# Shaping a minibinder against a U-box protein

The target is U-box domain-containing protein 44-like from Pentapetalae, a group of flowering plants, and the sequence used may be just one domain. The site is a patch of helices and loops near its N-terminus, which a 94-residue minibinder meets with its second and third helices.

Target sequence: MELTDHNKESLFDGGVLAPLLHLFLHNDLQVKTVATKALRNLSSLKTNGLEMIRQRAVRPLLDLLFHHSIHTSSLWEDVAAIIMQLAASTISQDAQTPVLLLDSDDDVFNLFPLVSVTQPGVQQNIIQTFYVLCQSPSSSHIRTKLNQV

Starting binder: SDEIDEAFKKAKKKGDAELFDKLEKHYYKLEDNYEELEEEIEELEELIEEEEKKGKDKKKLKKLKKKKKEKKEEADILLGAIENIKEAVKIASN

Predicted starting complex, target first:
């Protein structure tokens, strides 16, 4: 039997990410919550996670993560889980062409307090995010920033 | 499917038609990709049945089963995303 490998690479449509990111910023909390669950499902596969990073999904996700007071704890946990899954997607990247999850020193400072929040789903995902990023060679600046805190 | 078609139509009428046009196009592409993935899984099931019947090459059988498991995981992820997009559109249409 011969299955074409290019069909495997086209099974997930990266074009859906832009409209989902727009819905994830929607005013209706229920729309926002369910769009975020769709993004969480997609990001659990490494190639989708890398594509989300390439399409600049990280910035709006981090913004929502940092300003959690305007949404439910379930939405907050889902955003934290997406960030962790994106971090995991970068861990096996070739050192010659690394994909960076965090492109600002301020992002490290804003993420760090979340390791001590009382919501366990958020806390655990952010701890795991730092653990994963500190193992990656492309993330040496994160280890430097954590030493400064 | 008539329910999701109606939901997209309503969401477009309530505003941001360009957003929901894009989402609708890619939503149906995701459904097509899911159907294709299910066909690949059926083909793997046939190959596994043939190899079990022969009973000669356990290494090949294990490789086929691993590939099927990977394809099933991909299908579950895609189906979950499809169902969540449907729900988001239905909520937005109200």
């Amino acid at each position: 039997m011969e299955l074409t490998d290019h069909n495997k690479e086209s099974l997930f449509d990266g074009g859906v990410l832009a409209p989902l990111l727009h819905l994830f910023l929607h005013n209706d909390l229920q729309v926002k919550t369910v769009a975020t669950k769709a993004l969480r499902n997609l990001s659990s596969l490494k190639t989708n996670g890398l594509e989300m990073i390439r399409q600049r999904a990280v910035r709006p996700l981090l913004d929502l993560l940092f300003h959690h007071s305007i949404h439910t704890s379930s939405l907050w946990e889902d955003v934290a889980a997406i960030i962790m899954q994106l971090a995991a997607s970068t861990i096996s990247q070739d050192a010659q062409t690394p994909v960076l999850l965090l492109d600002s020193d301020d992002d490290v400072f804003n993420l760090f307090p979340l390791v001590s929040v009382t919501q366990p789903g958020v806390q655990q995902n952010i701890i795991q995010t730092f653990y994963v990023l500190c193992q990656s060679p492309s993330s040496s600046h994160i280890r430097t920033k954590l030493n400064q805190v | 499917s008539d329910e999701i078609d109606e939901a997209f139509k309503k969401a477009k009428k309530k505003g941001d038609a360009e957003l929901f046009d894009k989402l609708e196009k890619h939503y149906y592409k995701l459904e097509d990709n899911y159907e294709e993935l299910e066909e690949e899984i059926e083909e793997l099931e046939e190959l596994i049945e043939e190899e079990e019947k022969k009973g000669k090459d356990k290494k090949k059988l294990k490789k086929l089963k691993k590939k099927k498991k990977e394809k099933k995981e991909e299908a579950d992820i895609l189906l979950g995303a499809i169902e969540n997009i449907k729900e988001a559109v239905k909520i937005a249409s109200n």

All structures and binding effects here, however plausible, are computed predictions rather than measurements. Each round makes several binder mutations in the parent, the best design so far, so the role of any one mutation is an inference.

## The faces of helices 2 and 3

Round 1 combines L19->F, K67->Y, L78->A and A88->M. Binder L19 rests on target P19, H22 and L23, while L78 meets target F12, A88 meets target V34, and K67 has no lasting partner. The predicted interaction suffers badly. No reliable pose emerges, so crowding at 19 or 88 and a cavity at 78 are only possibilities.

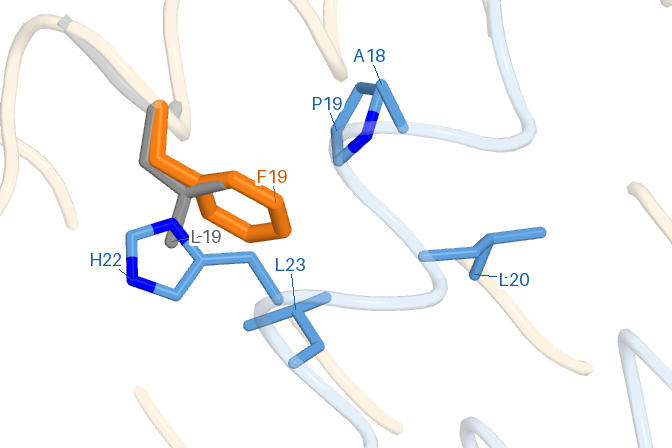
L19->F overlaid on the parent's pose near target P19, H22 and L23, with the old side chain gray, the new one orange and target residues blue. Dashes in these pictures mark polar contacts in a single prediction; the discussion ignores those that don't recur across predictions.

Round 2 introduces L30->Y, E36->L and L78->W. Binder L30 lies against target D13 and V16, L78 touches target F12, and E36 is free. These mutations severely impair modelled binding. The binder again cannot be placed with confidence, perhaps because large rings do not fit spaces shaped for leucine.

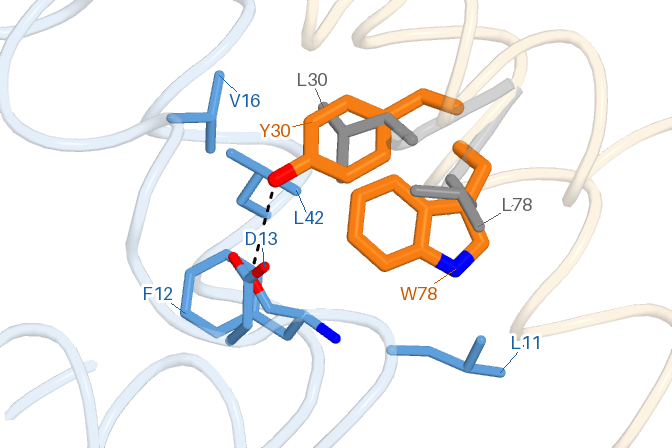
L78->W and L30->Y beside target L11, F12, D13 and V16.

Round 3 makes H26->L, L47->E, E83->K and N84->A. Binder H26 hydrogen-bonds to target D13 and touches G15 and V16. N84 meets target K37 and A38, and the other two make no regular contact. The model estimates greatly diminished binding. Without a trustworthy pose, the cause is unresolved, and the original parent stays.

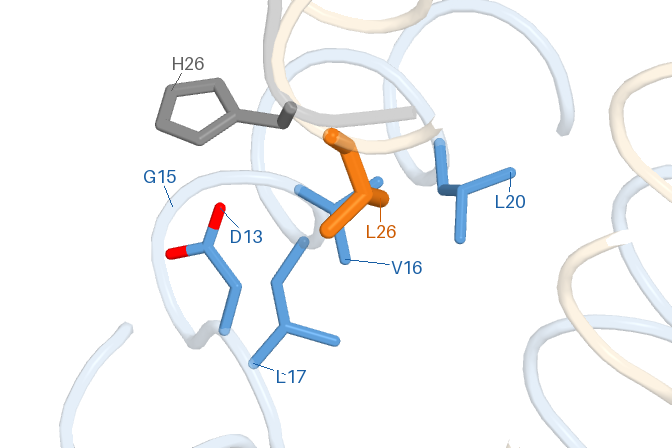
H26->L overlaid on the parent's pose near target D13, G15 and V16.

## Around the target's N-terminal segment

Round 4 brings N33->K, K71->Y, E74->I and I91->L. Binder N33 hydrogen-bonds to the backbone of target L11, E74 lies on target F12, I91 meets target Q30 and V31, and K71 is unengaged. The predicted verdict is an improved binder, which becomes the parent. K33 bonds to the backbone of target S10, I74 contacts target K8 and L11, Y71 grazes target L3 and H6, and L91 meets target Q30 and V34. Lysine's reach and an uncharged side chain at 74 may suit this partly hydrophobic surface.

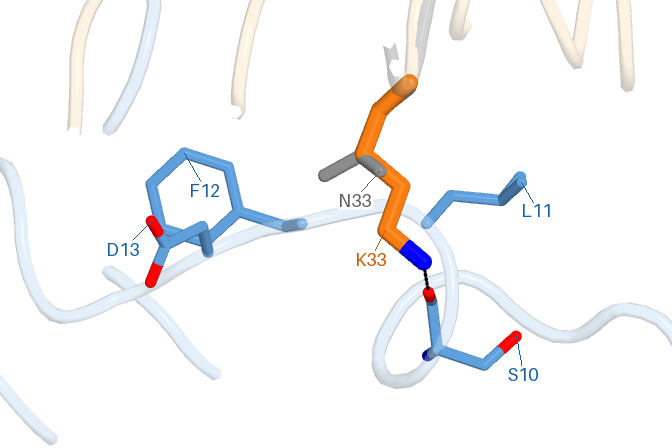
N33->K beside target S10, L11, F12 and D13.

Round 5 tries H26->F and K58->T with the reversions K33->N and Y71->K. Binder H26 still bonds to target D13, K33 and Y71 hold their new contacts, and K58 has none. The set is classed as strongly affinity-reducing in the model. F26 lies against target F12, V16 and L42, N33 only brushes target L11, and binder L30 loses target V16. The ring may disturb the fit, although the reversions could also be responsible.

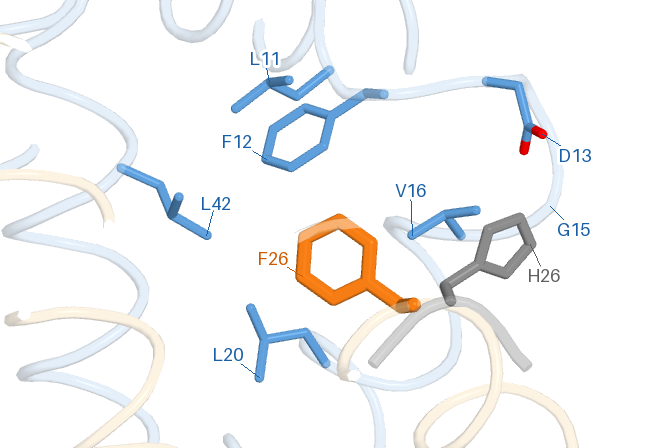
H26->F among target F12, D13, V16 and L42.

## From target G14 to V31

Round 6 combines D2->K, L19->V, K22->E and H26->G. Binder L19 and K22 both touch target P19, L19 also meets target H22, H26 bonds to target D13, and D2 has no partner. The variant is predicted to bind better than the parent and replaces it. V19 and E22 retain their contacts, while G26 only skims target G14 and V16. Binder L23, K29 and L30 gain target L20, G14 and L11, respectively. Removing bulk may let helix 2 settle closer, outweighing the lost hydrogen bond.

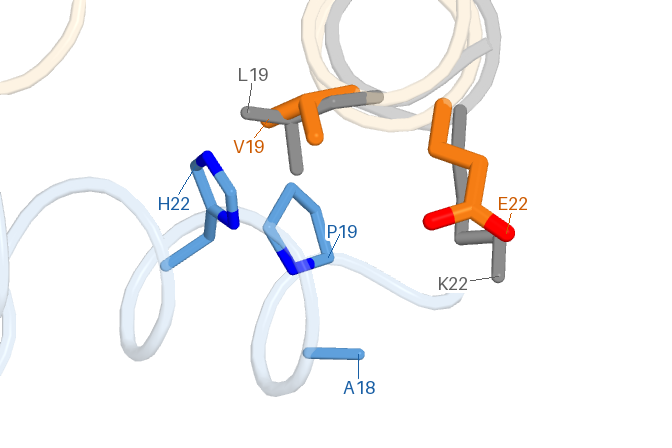
L19->V and K22->E beside target A18, P19 and H22.

Round 7 makes Y27->F, A92->L and S93->A. Binder Y27 scarcely reaches target V16, A92 scarcely reaches target V31, and S93 is free. The computed interaction benefits, and these mutations are carried forward. L92 now packs against target H26 and V31, while F27 and A93 add no contact. Elsewhere, binder D16 hydrogen-bonds to target H22 and L44 meets target M1. Leucine plausibly fills space that alanine leaves empty.

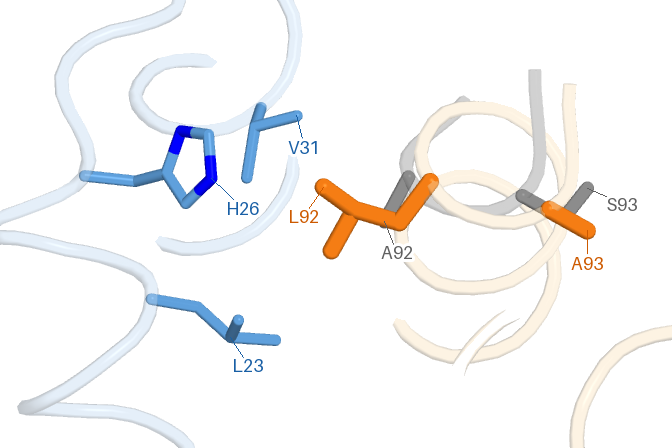
A92->L and S93->A near target L23, H26 and V31.

Round 8 introduces D5->K, D16->M, E22->K and N84->Q. Binder D16 bonds to target H22, E22 touches target P19, N84 meets target K37 and A38, and D5 has no partner. The mutations have little effect on predicted binding, so the parent stays. M16 trades its hydrogen bond for contact with target H26, K22 keeps target P19, and Q84 adds a bond to the backbone of target A38. Either charge appears acceptable at 22.

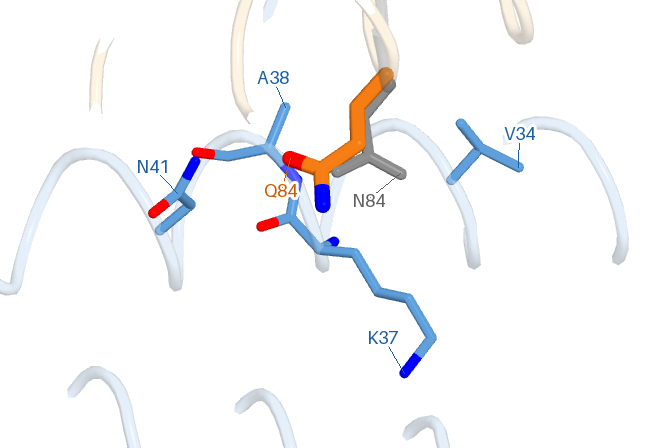
N84->Q beside target K37, A38 and N41.

Round 9 tries K25->M, L30->A and L44->F. Binder K25 grazes target G14, L30 spans target L11 and V16, and L44 touches target M1. The model estimates a steep fall in binding. M25 has no partner, A30 meets target F12 instead, and F44 moves to target L3. Alanine probably cannot bridge the two hydrophobic side chains as leucine does.

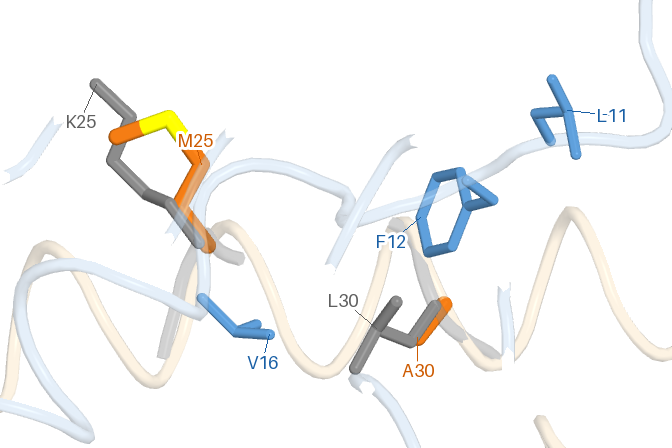
L30->A and K25->M near target L11, F12 and V16.

Round 10 combines V19->S, L23->V and K29->R. Binder V19 covers target P19 and H22, L23 covers target P19 and L20, and K29 touches target G14. The prediction is a greatly impaired binder. S19 loses target P19, and V23 exchanges target L20 for L23, although R29 gains a bond to the backbone of target G14. Thinner hydrophobic cover around the proline is a likely cost.

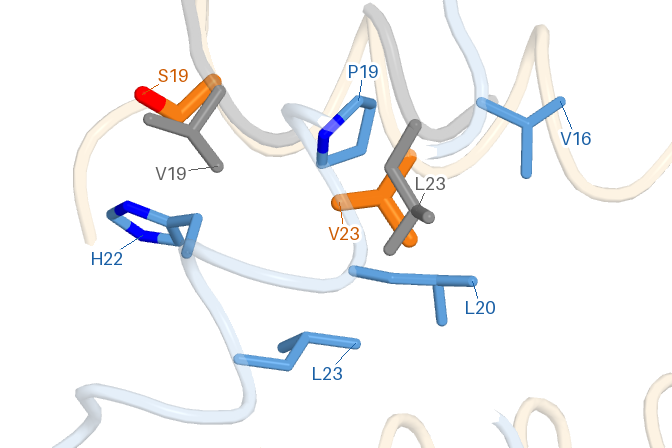
L23->V and V19->S near target P19, L20, H22 and L23.

## Contacts along both helices

Round 11 makes L23->F, K33->N, I74->F and L91->I. Binder L23 rests on target P19 and L20, and K33 now hydrogen-bonds to target H6 and forms a salt bridge with E9. I74 meets target H6 and N7, and L91 meets target Q30 and V31. The modelled effect is strongly affinity-reducing. F23 spreads onto target V16 and L23, N33 turns to target S10 and L11, F74 shifts to target L45, and I91 keeps its partners. The rings may displace the helices, compounding the loss of the salt bridge.

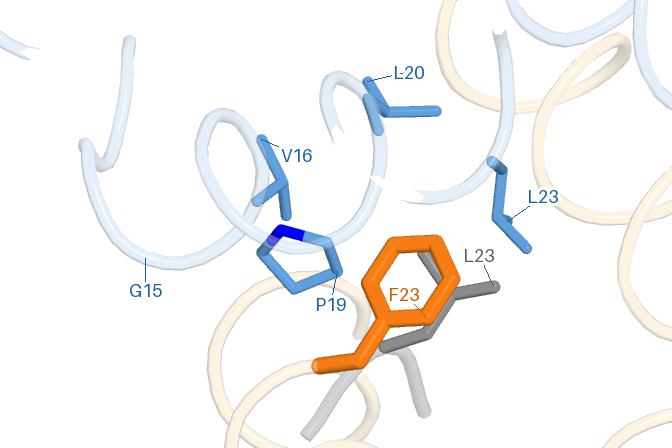
L23->F among target V16, P19, L20 and L23.

Round 12 introduces K33->Q, E40->D and L79->G. Binder K33 and E40 both hydrogen-bond to target H6, K33 also pairs with target E9, and L79 has no target contact. The variant is predicted to bind worse than the parent. Q33 just brushes target S10, and D40 just brushes target T4 and H6. Glutamine lacks the charge and aspartate probably lacks the reach, while glycine may loosen helix 3.

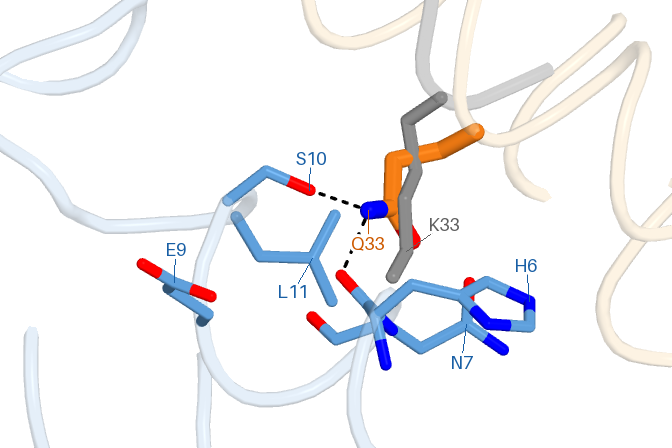
K33->Q near target H6, E9 and S10.

Round 13 tries E22->R, L78->A, A81->L and E87->A. In order, the old residues touch target P19, L11, L42 and V34. The predicted interaction suffers heavily. R22 and A87 make only glancing contacts, A78 and L81 both meet target F12, and binder L30 loses target L11 and V16. Moving bulk from 78 to 81 seems to rearrange the central packing.

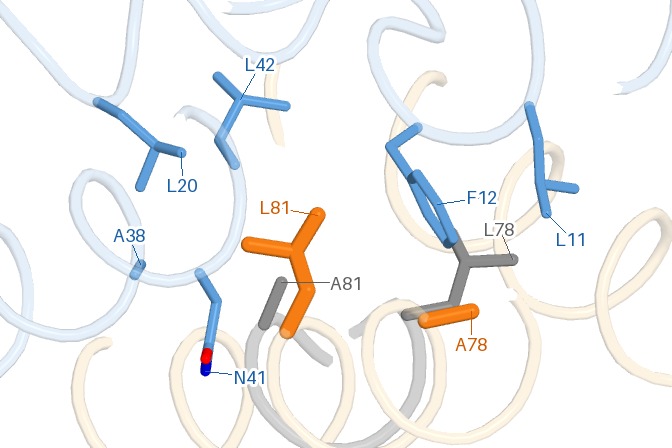
A81->L and L78->A near target L11, F12, A38 and L42.

Round 14 combines E22->P, K67->S, L91->T and L92->V. Binder E22 touches target P19, K67 touches target L3, L91 meets target Q30 and V31, and L92 meets target H26 and V31. Modelled binding is essentially unaffected, and the parent remains. T91 keeps both partners, V92 keeps target V31, P22 grazes target G15 and P19, and S67 loses contact. These positions seem forgiving. The salt bridge from binder K33 also disappears, so it may not be essential by itself.

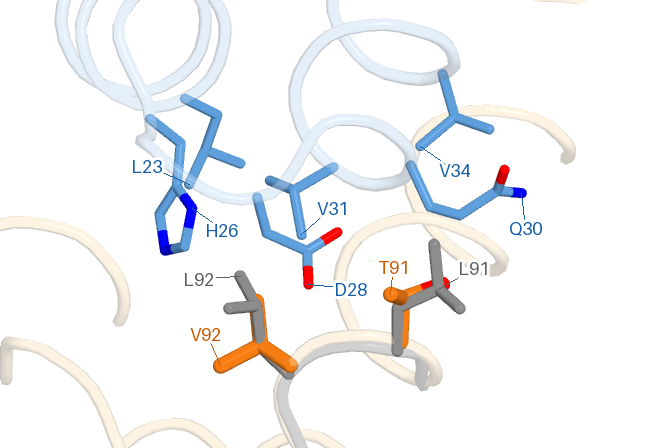
L91->T and L92->V near target H26, Q30, V31 and V34.

Round 15 makes E6->K, F20->L, N84->Q and K86->E. Binder F20 touches target L23, N84 meets target K37 and A38, and the other two are free. The model estimates little change in binding, and the mutations are not kept. L20 loses its contact, while Q84 again bonds to the backbone of target A38. Neither difference appears decisive, unless the two cancel.

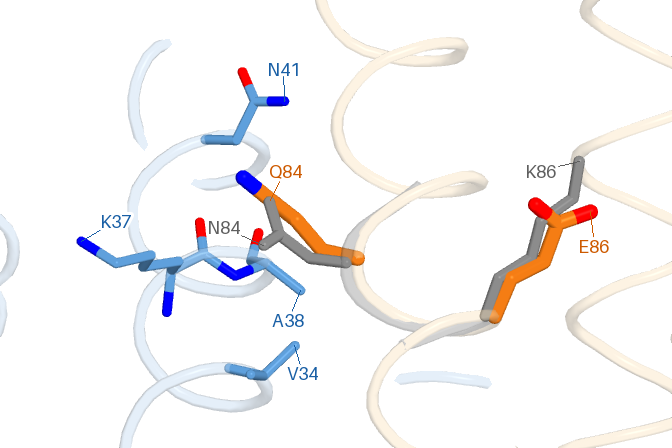
N84->Q and K86->E near target K37, A38 and N41.

## What the target wants

The best design is the round 7 variant, carrying the mutations of rounds 4, 6 and 7. It is predicted to bind far better than the starting binder, with a confidently modelled interface.

Final binder: SKEIDEAFKKAKKKGDAEVFDELEKGFYKLEDKYEELEEEIEELEELIEEEEKKGKDKKKLKKLKKKKKEYKEIADILLGAIENIKEAVKLLAN

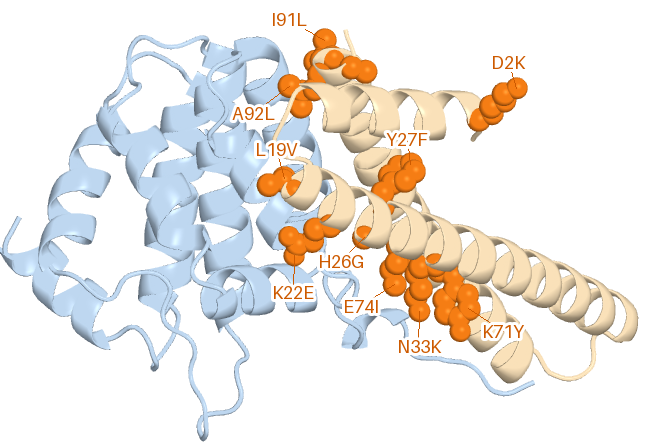
The final complex, with the target pale blue, the binder pale orange and side chains changed from the start as orange spheres.

The predictions favor a closely fitted aliphatic center. Binder V19 and L23 cover target P19 and its neighbors, L30 and L78 meet target L11, and a small A81 faces target L42, with glycine leaving room at binder 26. Toward the target's N-terminus, they favor long polar side chains, binder K33 and E40, to reach target H6 and E9, alongside binder Y71 and I74. At the other end, leucine or valine at binder 92 covers target V31. Binder positions 22, 84 and 91 accept some variety.

The modelled results argue against aromatic rings at binder 19, 23, 26, 30, 74 and 78, and against added bulk at 81. They also disfavor serine at 19, smaller residues at 23, 30 and 78, and neutral amides at 33. Since every round changes several residues, these preferences are patterns across combinations rather than isolated effects.